Client: The target is the pyruvoyl-dependent arginine decarboxylase AaxB from bacteria: MLPTPKSYTLVAAAAEGEKELTAFDRALLLAGIGNVNLVRVSSILPPGAEYREKLNIPPGSLVPIAYGSLSSTEPGALIAAAVAVGVGPDAGSFGVIMEFSGFCSQEEAEREVREMVIEAFRYREMPLKEIKVVGVEHRVVRCGCVFAAVPLWY

The starting minibinder is: NRSIAEEIYAKFKAFLASIDEYSNTEAFDKLAEFRRLLRENGLASRRILNQYDQEVLAAMRAKRAAQ

This is the structural model for those sequences.
């Protein structure tokens, strides 16, 4: 059973590789989480989780993480990924994480995830205080990957 | 008596019909413009955006195969 994380950050990176998986691996390295295992979670930020600009995660750790990713080998393709975290005014309440990727600009991807967070808070009838957003875009050369994520840590 | 959605798609089909006149970068920039136009008009559902994406990808594959 995984313990409930107490901290989070937002990261995004893009990379080229010779293959889809190696481009993804390089994107993870550039995002600062290349030497850990990702355990994907959906869309809920743990109650009271504190934002930190950097997480100190030992190599080989199992990291709970929400992420969006897209790779493409179409030369000239514009691809983007973005994530957003919404929190309310009650520091002890849970937050919402949304992710998006597509054949679009970073601006579009970031707008999409922001709108998704607002929609998610509306459905929950929860007040929204703040949204943090990060994203990235990449013009594909041979095999490109975009990655955006909300790693959680203890 | 076309809807806004039908007008945008007609322009998109005209773009696809002329795809050979665009570089790879230009073609994918046009896709991004159409996606923005769909969004500005409240038409950017996941299904519609995927349809536009797939039609450009198919056109680019066909262009490449003909070379």
């Amino acid at each position: 059973m995984l313990p409930t994380p107490k901290s989070y950050t937002l990261v995004a990176a893009a990379a080229e590789g010779e293959k889809e998986l190696t481009a993804f691996d390089r994107a993870l390295l550039l995002a600062g989480i290349g030497n850990v295992n990702l355990v994907r979670v959906s869309s809920i930020l743990p109650p009271g989780a504190e934002y930190r600009e950097k997480l100190n995660i030992p190599p080989g750790s199992l990291v709970p993480i929400a992420y969006g990713s897209l790779s493409s080998t179409e030369p000239g393709a514009l691809i983007a990924a973005a994530v957003a975290v919404g929190v309310g005014p009650d520091a002890g309440s849970f937050g919402v994480i949304m992710e998006f990727s597509g054949f679009c600009s970073q601006e579009e991807a970031e707008r999409e995830v922001r709108e998704m967070v607002i929609e998610a808070f509306r459905y929950r009838e929860m007040p929204l205080k703040e949204i943090k957003v990060v994203g990235v875009e990449h013009r594909v050369v041979r095999c490109g990957c975009v990655f955006a994520a909300v790693p959680l840590w203890y | 008596n076309r809807s806004i959605a039908e007008e945008i798609y007609a322009k998109f089909k005209a773009f696809l019909a002329s795809i050979d006149e665009y570089s790879n970068t230009e073609a994918f920039d046009k896709l991004a413009e159409f996606r923005r136009l769909l969004r500005e008009n409240g038409l950017a559902s996941r299904r519609i955006l995927n349809q536009y994406d797939q039609e450009v990808l198919a056109a680019m594959r066909a262009k490449r195969a003909a070379q």

Consultant: All structures and binding effects here are computed estimates that only experiments could confirm.

Client: What's the binding outcome of tyrosine in place of the binder's Arg64?

Consultant: A predicted reduction. Arg64, on helix 3, forms a salt bridge with target Glu74. Tyrosine only grazes Glu74 and Pro75, so the lost charge pairing probably matters.

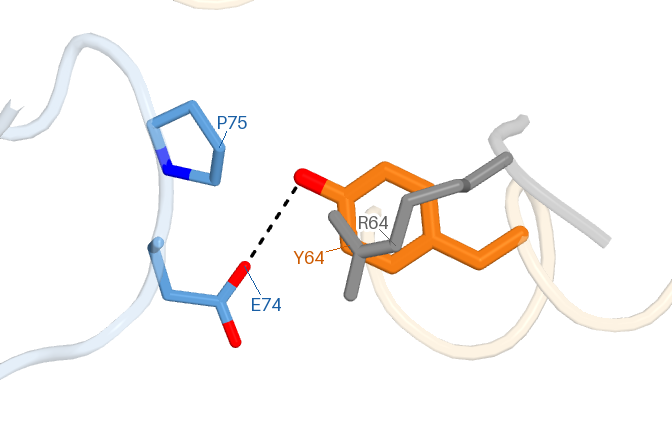
Tyrosine in place of Arg64 near Glu74 and Pro75, with the old side chain gray, the new one orange and target residues blue. The close-ups each come from a single predicted structure, whose polar contacts are dashed; the text goes by what most predictions agree on, which may be fewer bonds.

Client: Could leucine in place of Arg64 give the binder a tighter hold?

Consultant: No, a much looser predicted hold, with no reliable placement on the target. Like tyrosine, leucine cannot pair with target Glu74, which suggests a need for positive charge here.

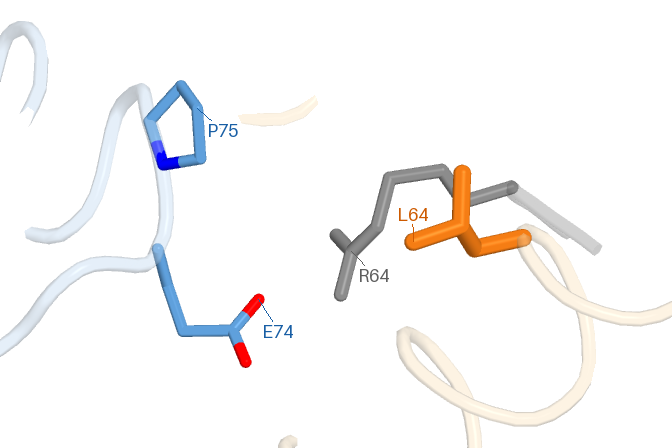
Leucine in place of Arg64, with target Glu74 and Pro75.

Client: Does asparagine in place of Arg35 make this binder stickier?

Consultant: Yes, stickier in the model. Arg35, on helix 2, lies against target Phe103, Cys104 and Glu108, forming a salt bridge with the last. Asparagine keeps only the hydrogen bond to Phe103's backbone, but binder Phe28 and Leu31 now reach Phe103, and binder Arg36 meets Glu108. The shorter side chain may let its neighbors settle closer. This mutant becomes the parent sequence.

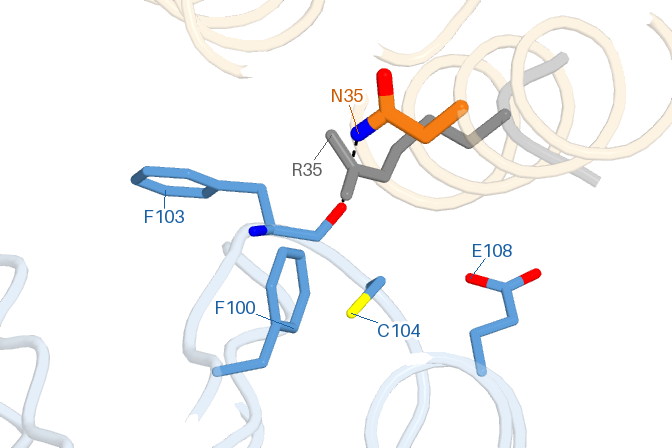
Asparagine in place of Arg35, with target Phe100, Phe103, Cys104 and Glu108.

Client: What is the expected affinity change with valine in place of Asp53?

Consultant: A decrease is expected. Either residue on helix 3 rests against target Phe103, but with valine, binder Leu31 loses touch with that ring. The branched side chain may disturb the local fit.

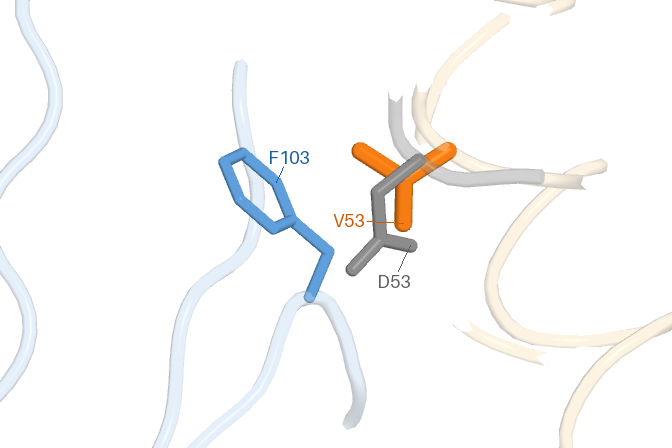
Valine in place of Asp53, with target Phe103.

Client: What happens to binding with glutamine in place of Asp29?

Consultant: A large predicted reduction. Asp29, on helix 2, makes a salt bridge with Arg139 on a target strand. Neutral glutamine cannot, and the binding position becomes uncertain.

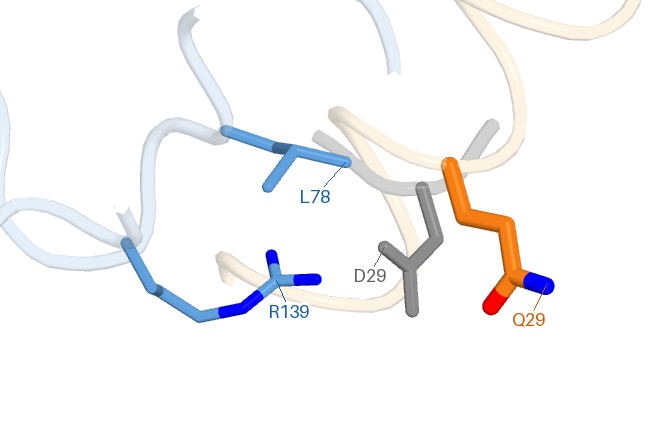
Glutamine in place of Asp29, with target Leu78 and Arg139.

Client: Could isoleucine in place of Leu57 tighten the hold?

Consultant: Yes, the computed hold is much tighter. Both residues pack from helix 3 against target Glu74 and Phe103. Binder Arg61 gains packing on Glu74, while binder Asn24 loses its hydrogen bond to target Pro75's backbone and binder Arg36 its salt bridge with target Glu108. These contacts don't explain so large a gain, though isoleucine's shape may fit better. The change joins the parent sequence.

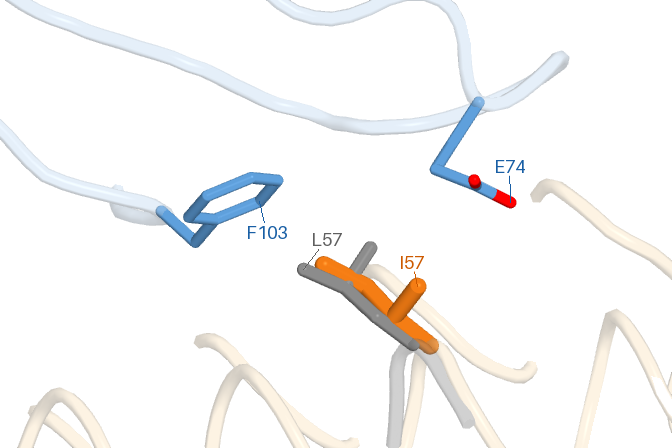
Isoleucine in place of Leu57, with target Glu74 and Phe103.

Client: Is the binder stickier with glutamate in place of Asp29?

Consultant: No, far less sticky by prediction. The salt bridge with target Arg139 survives, so the contacts leave this unexplained. Perhaps aspartate's shorter reach matters as well as its charge.

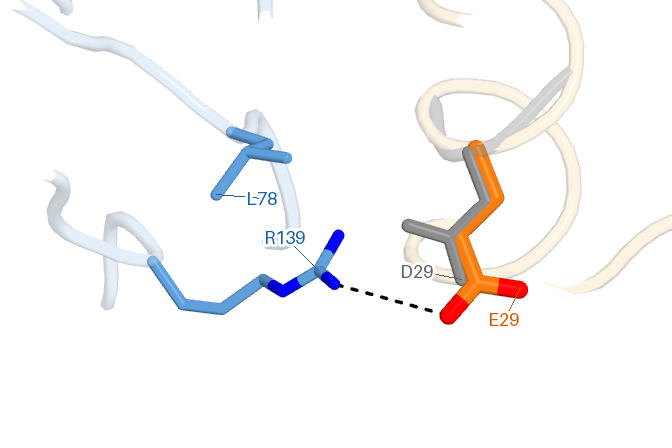
Glutamate in place of Asp29, with target Leu78 and Arg139.

Client: How should affinity change with isoleucine in place of both Leu31 and Leu49?

Consultant: A large decrease is expected. Leu31 on helix 2 touches target Phe103, and Leu49 on helix 3 touches target Phe100; neither isoleucine keeps steady contact. Binder Asn35 also loses its hydrogen bond, though binder Asn24 regains its own. Branching near the backbone may fit poorly, but neither change can be singled out.

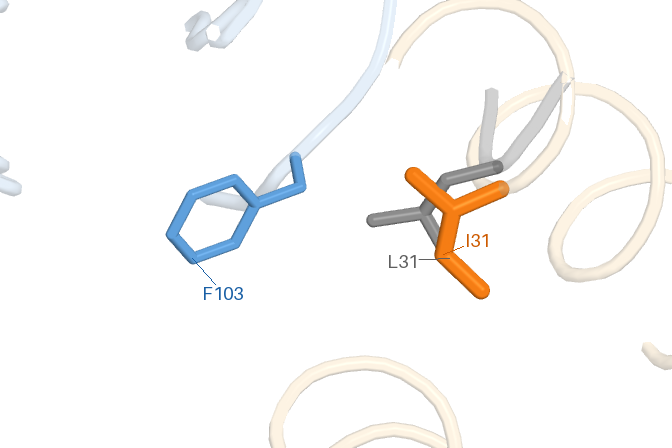
Isoleucine in place of Leu31, with target Phe103.

Client: What's the binding outcome of asparagine in place of Thr25?

Consultant: No meaningful shift is predicted. Thr25, on helix 2, just brushes target Gly76 and Arg139. Asparagine adds packing and a backbone hydrogen bond with Arg139, apparently to little effect, so the parent sequence keeps threonine.

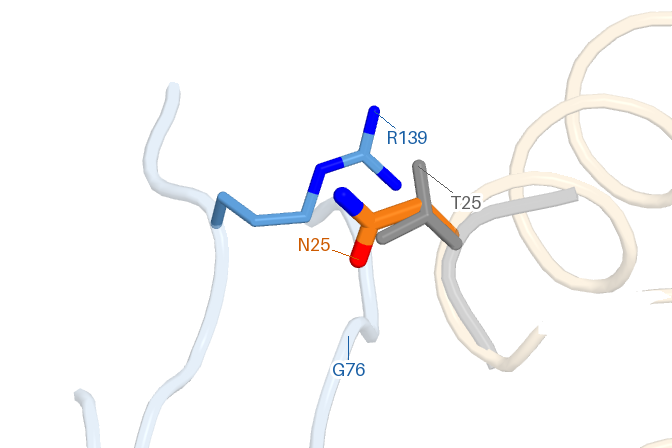
Asparagine in place of Thr25, with target Gly76 and Arg139.

Client: Could glutamine in place of Leu31, plus lysine in place of Arg39, give a tighter hold?

Consultant: No, the modelled hold is far looser, with no dependable docking. Glutamine puts a polar group where leucine meets target Phe103. Arg39, on helix 2, forms salt bridges with target Glu108 and Glu115 while lying against the like-charged Arg111; lysine keeps the charge but alters the reach. Either change could be responsible.

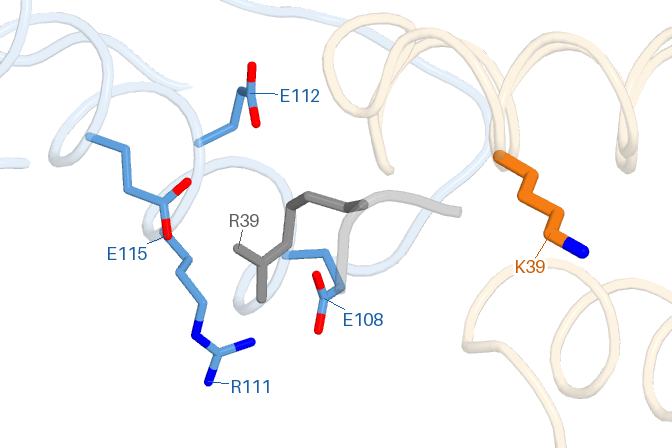
Lysine in place of Arg39, overlaid on the parent's pose, with target Glu108, Arg111, Glu112 and Glu115.

Client: Do isoleucine in place of Asn35 and leucine in place of Arg39 make it stickier?

Consultant: No, it is predicted to be much less sticky, and finds no clear position. These side chains cannot supply Asn35's hydrogen bond to target Phe103 or Arg39's salt bridges, though their separate effects are unknown.

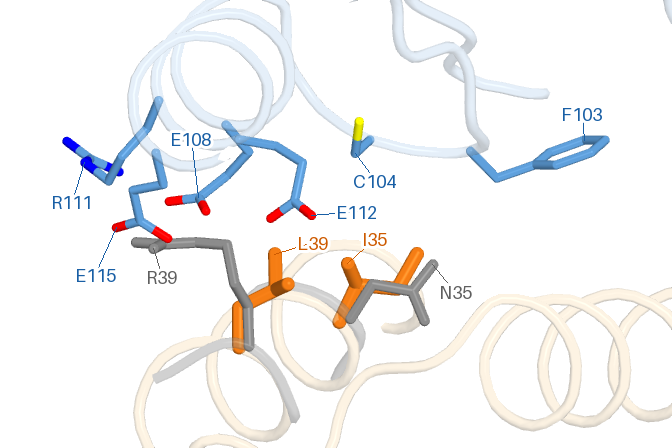
Isoleucine in place of Asn35 and leucine in place of Arg39, overlaid on the parent's pose, with target Phe103, Cys104, Glu108, Arg111, Glu112 and Glu115.

Client: What affinity change is expected from leucine in place of Phe28 with glutamate in place of Ile57?

Consultant: A large predicted decrease, leaving the placement uncertain. Phe28, on helix 2, covers target Glu74, Gly76, Ala77 and Phe103, and leucine offers less surface. Glutamate brings negative charge to where Ile57 meets Glu74 and Phe103. Both could plausibly hurt.

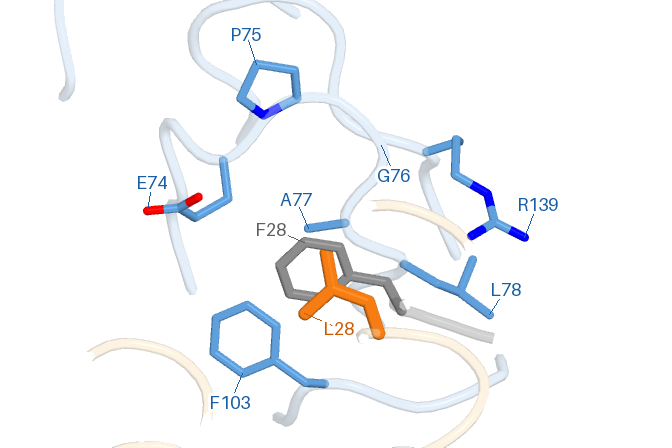
Leucine in place of Phe28, with target Glu74 through Leu78, Phe103 and Arg139.

Client: And the binding outcome of leucine in place of Phe28 alone?

Consultant: A large computed reduction, again without a trustworthy binding position. This change suffices by itself, suggesting that the patch around target Gly76 needs a broad, flat ring.

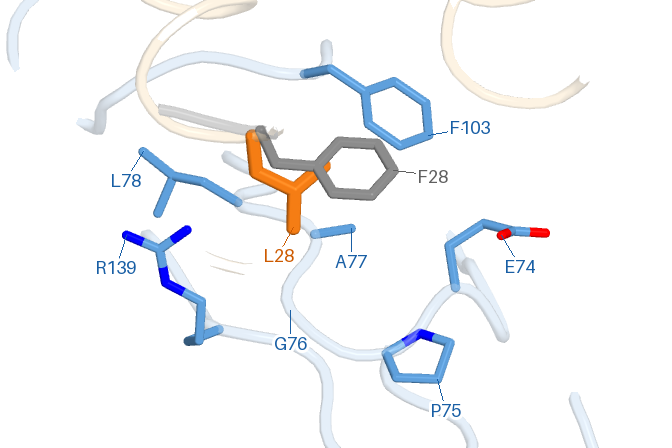
Leucine in place of Phe28, overlaid on the parent's pose, with target Glu74 through Leu78, Phe103 and Arg139.

Client: Could serine in place of Phe28 and isoleucine in place of Ala32 strengthen the hold?

Consultant: No, a far looser hold is predicted, with no settled pose. Serine removes the ring, probably enough given the leucine mutant. Ala32, on helix 2, skims target Leu78, Phe103 and Cys104, where isoleucine might add crowding.

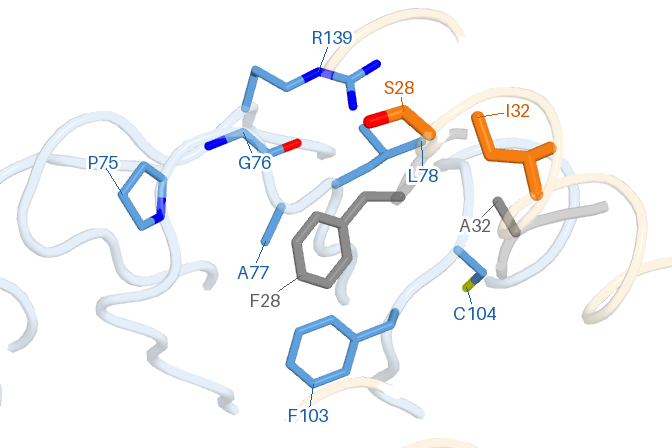
Serine in place of Phe28 and isoleucine in place of Ala32, overlaid on the parent's pose, with target Pro75 through Leu78, Phe103, Cys104 and Arg139.

Client: Does phenylalanine in place of Asp29 make the binder stickier?

Consultant: No, far less sticky in the model, and its position is in doubt. The ring cannot form a salt bridge with target Arg139. Together with the glutamine and glutamate mutants, this points to a need for a short acid.

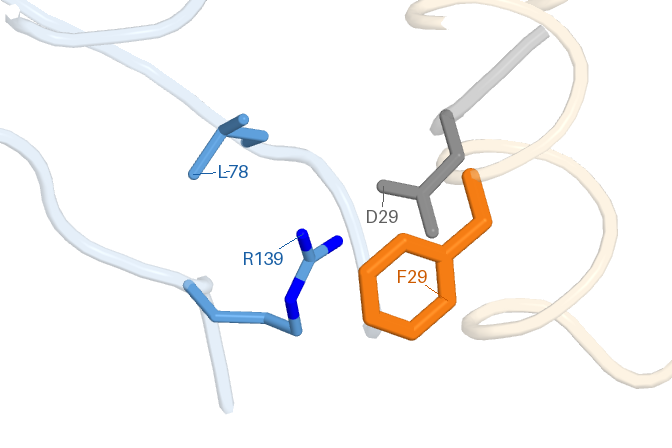
Phenylalanine in place of Asp29, with target Leu78 and Arg139.

Client: What is the expected affinity change with glutamine in place of both Thr25 and Arg39?

Consultant: A large expected decrease. The binder shifts on the target: Gln25 rests on target Arg139, while Gln39 gives up arginine's salt bridges and only skirts target Glu108, Arg111 and Glu112. Weaker contact there may contribute, but the changes aren't separated.

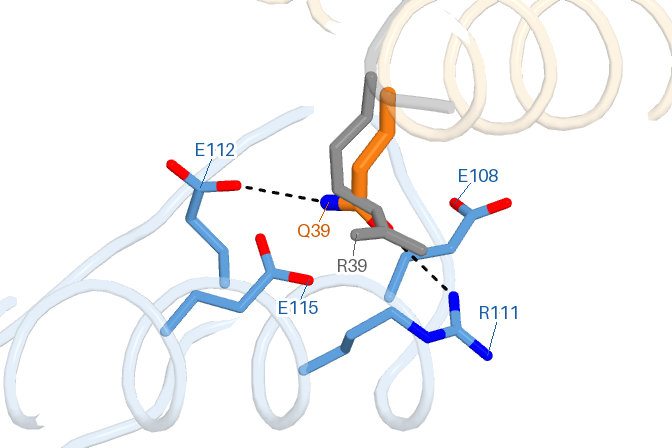
Glutamine in place of Arg39, with target Glu108, Arg111, Glu112 and Glu115.

Client: What's the binding outcome of tyrosine in place of Phe28 with methionine in place of Arg39?

Consultant: A predicted improvement. Tyrosine keeps the ring's packing and adds a hydrogen bond to target Glu74. Methionine trades the salt bridges for packing on target Phe100, Cys104 and Glu112, and removes a positive charge beside target Arg111. Binder Ala32 now packs on Cys104, and binder Arg46 hydrogen-bonds to target Ser101's backbone. Either change may drive the gain, and both are kept.

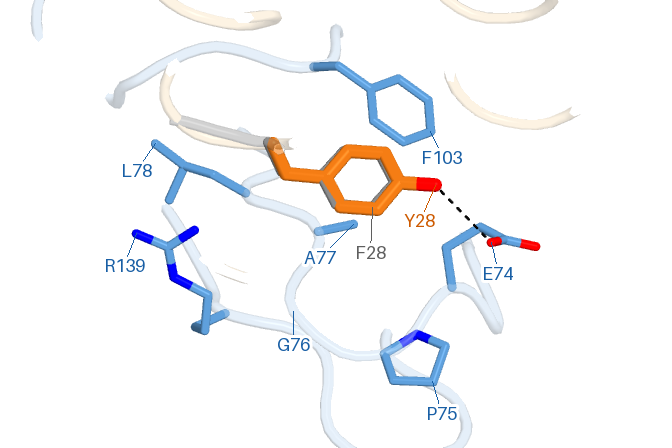
Tyrosine in place of Phe28, with target Glu74 through Leu78, Phe103 and Arg139.

Client: Which design is best overall?

Consultant: That mutant, carrying Tyr28, Asn35, Met39 and Ile57. It is predicted to bind far better than the start, with a confidently modelled interface. Its sequence is: NRSIAEEIYAKFKAFLASIDEYSNTEAYDKLAEFNRLLMENGLASRRILNQYDQEVIAAMRAKRAAQ

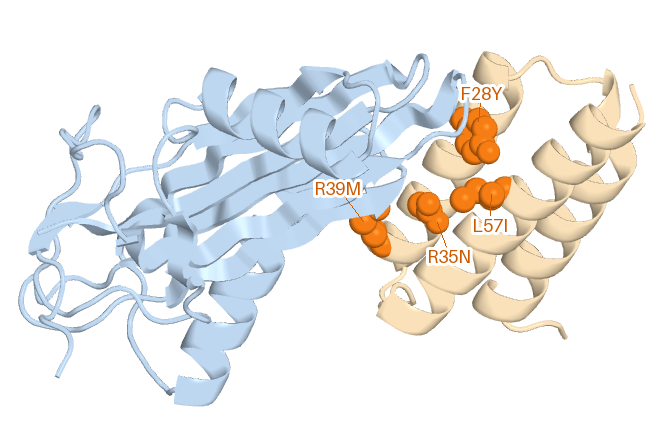
The final complex, with the target pale blue, the binder pale orange and side chains that differ from the start as orange spheres.

Client: What does this target want from a binder?

Consultant: The predictions favor close packing around target Phe103, from an aromatic ring at binder position 28, leucine at 31, aspartate at 53 and isoleucine at 57. They favor asparagine at 35, bonding to Phe103's backbone. On the flanks, they favor the binder's Asp29 opposite target Arg139, and Arg64, alongside Arg61, opposite target Glu74. Binder Leu49 and Met39 cover target Phe100, although methionine's merit is seen only together with Tyr28.

They disfavor losing the ring at 28, neutralizing 64, putting valine at 53, and neutralizing or lengthening the acid at 29. Even similar side chains can differ sharply here, and extra contacts, as at 25, need not improve predicted binding.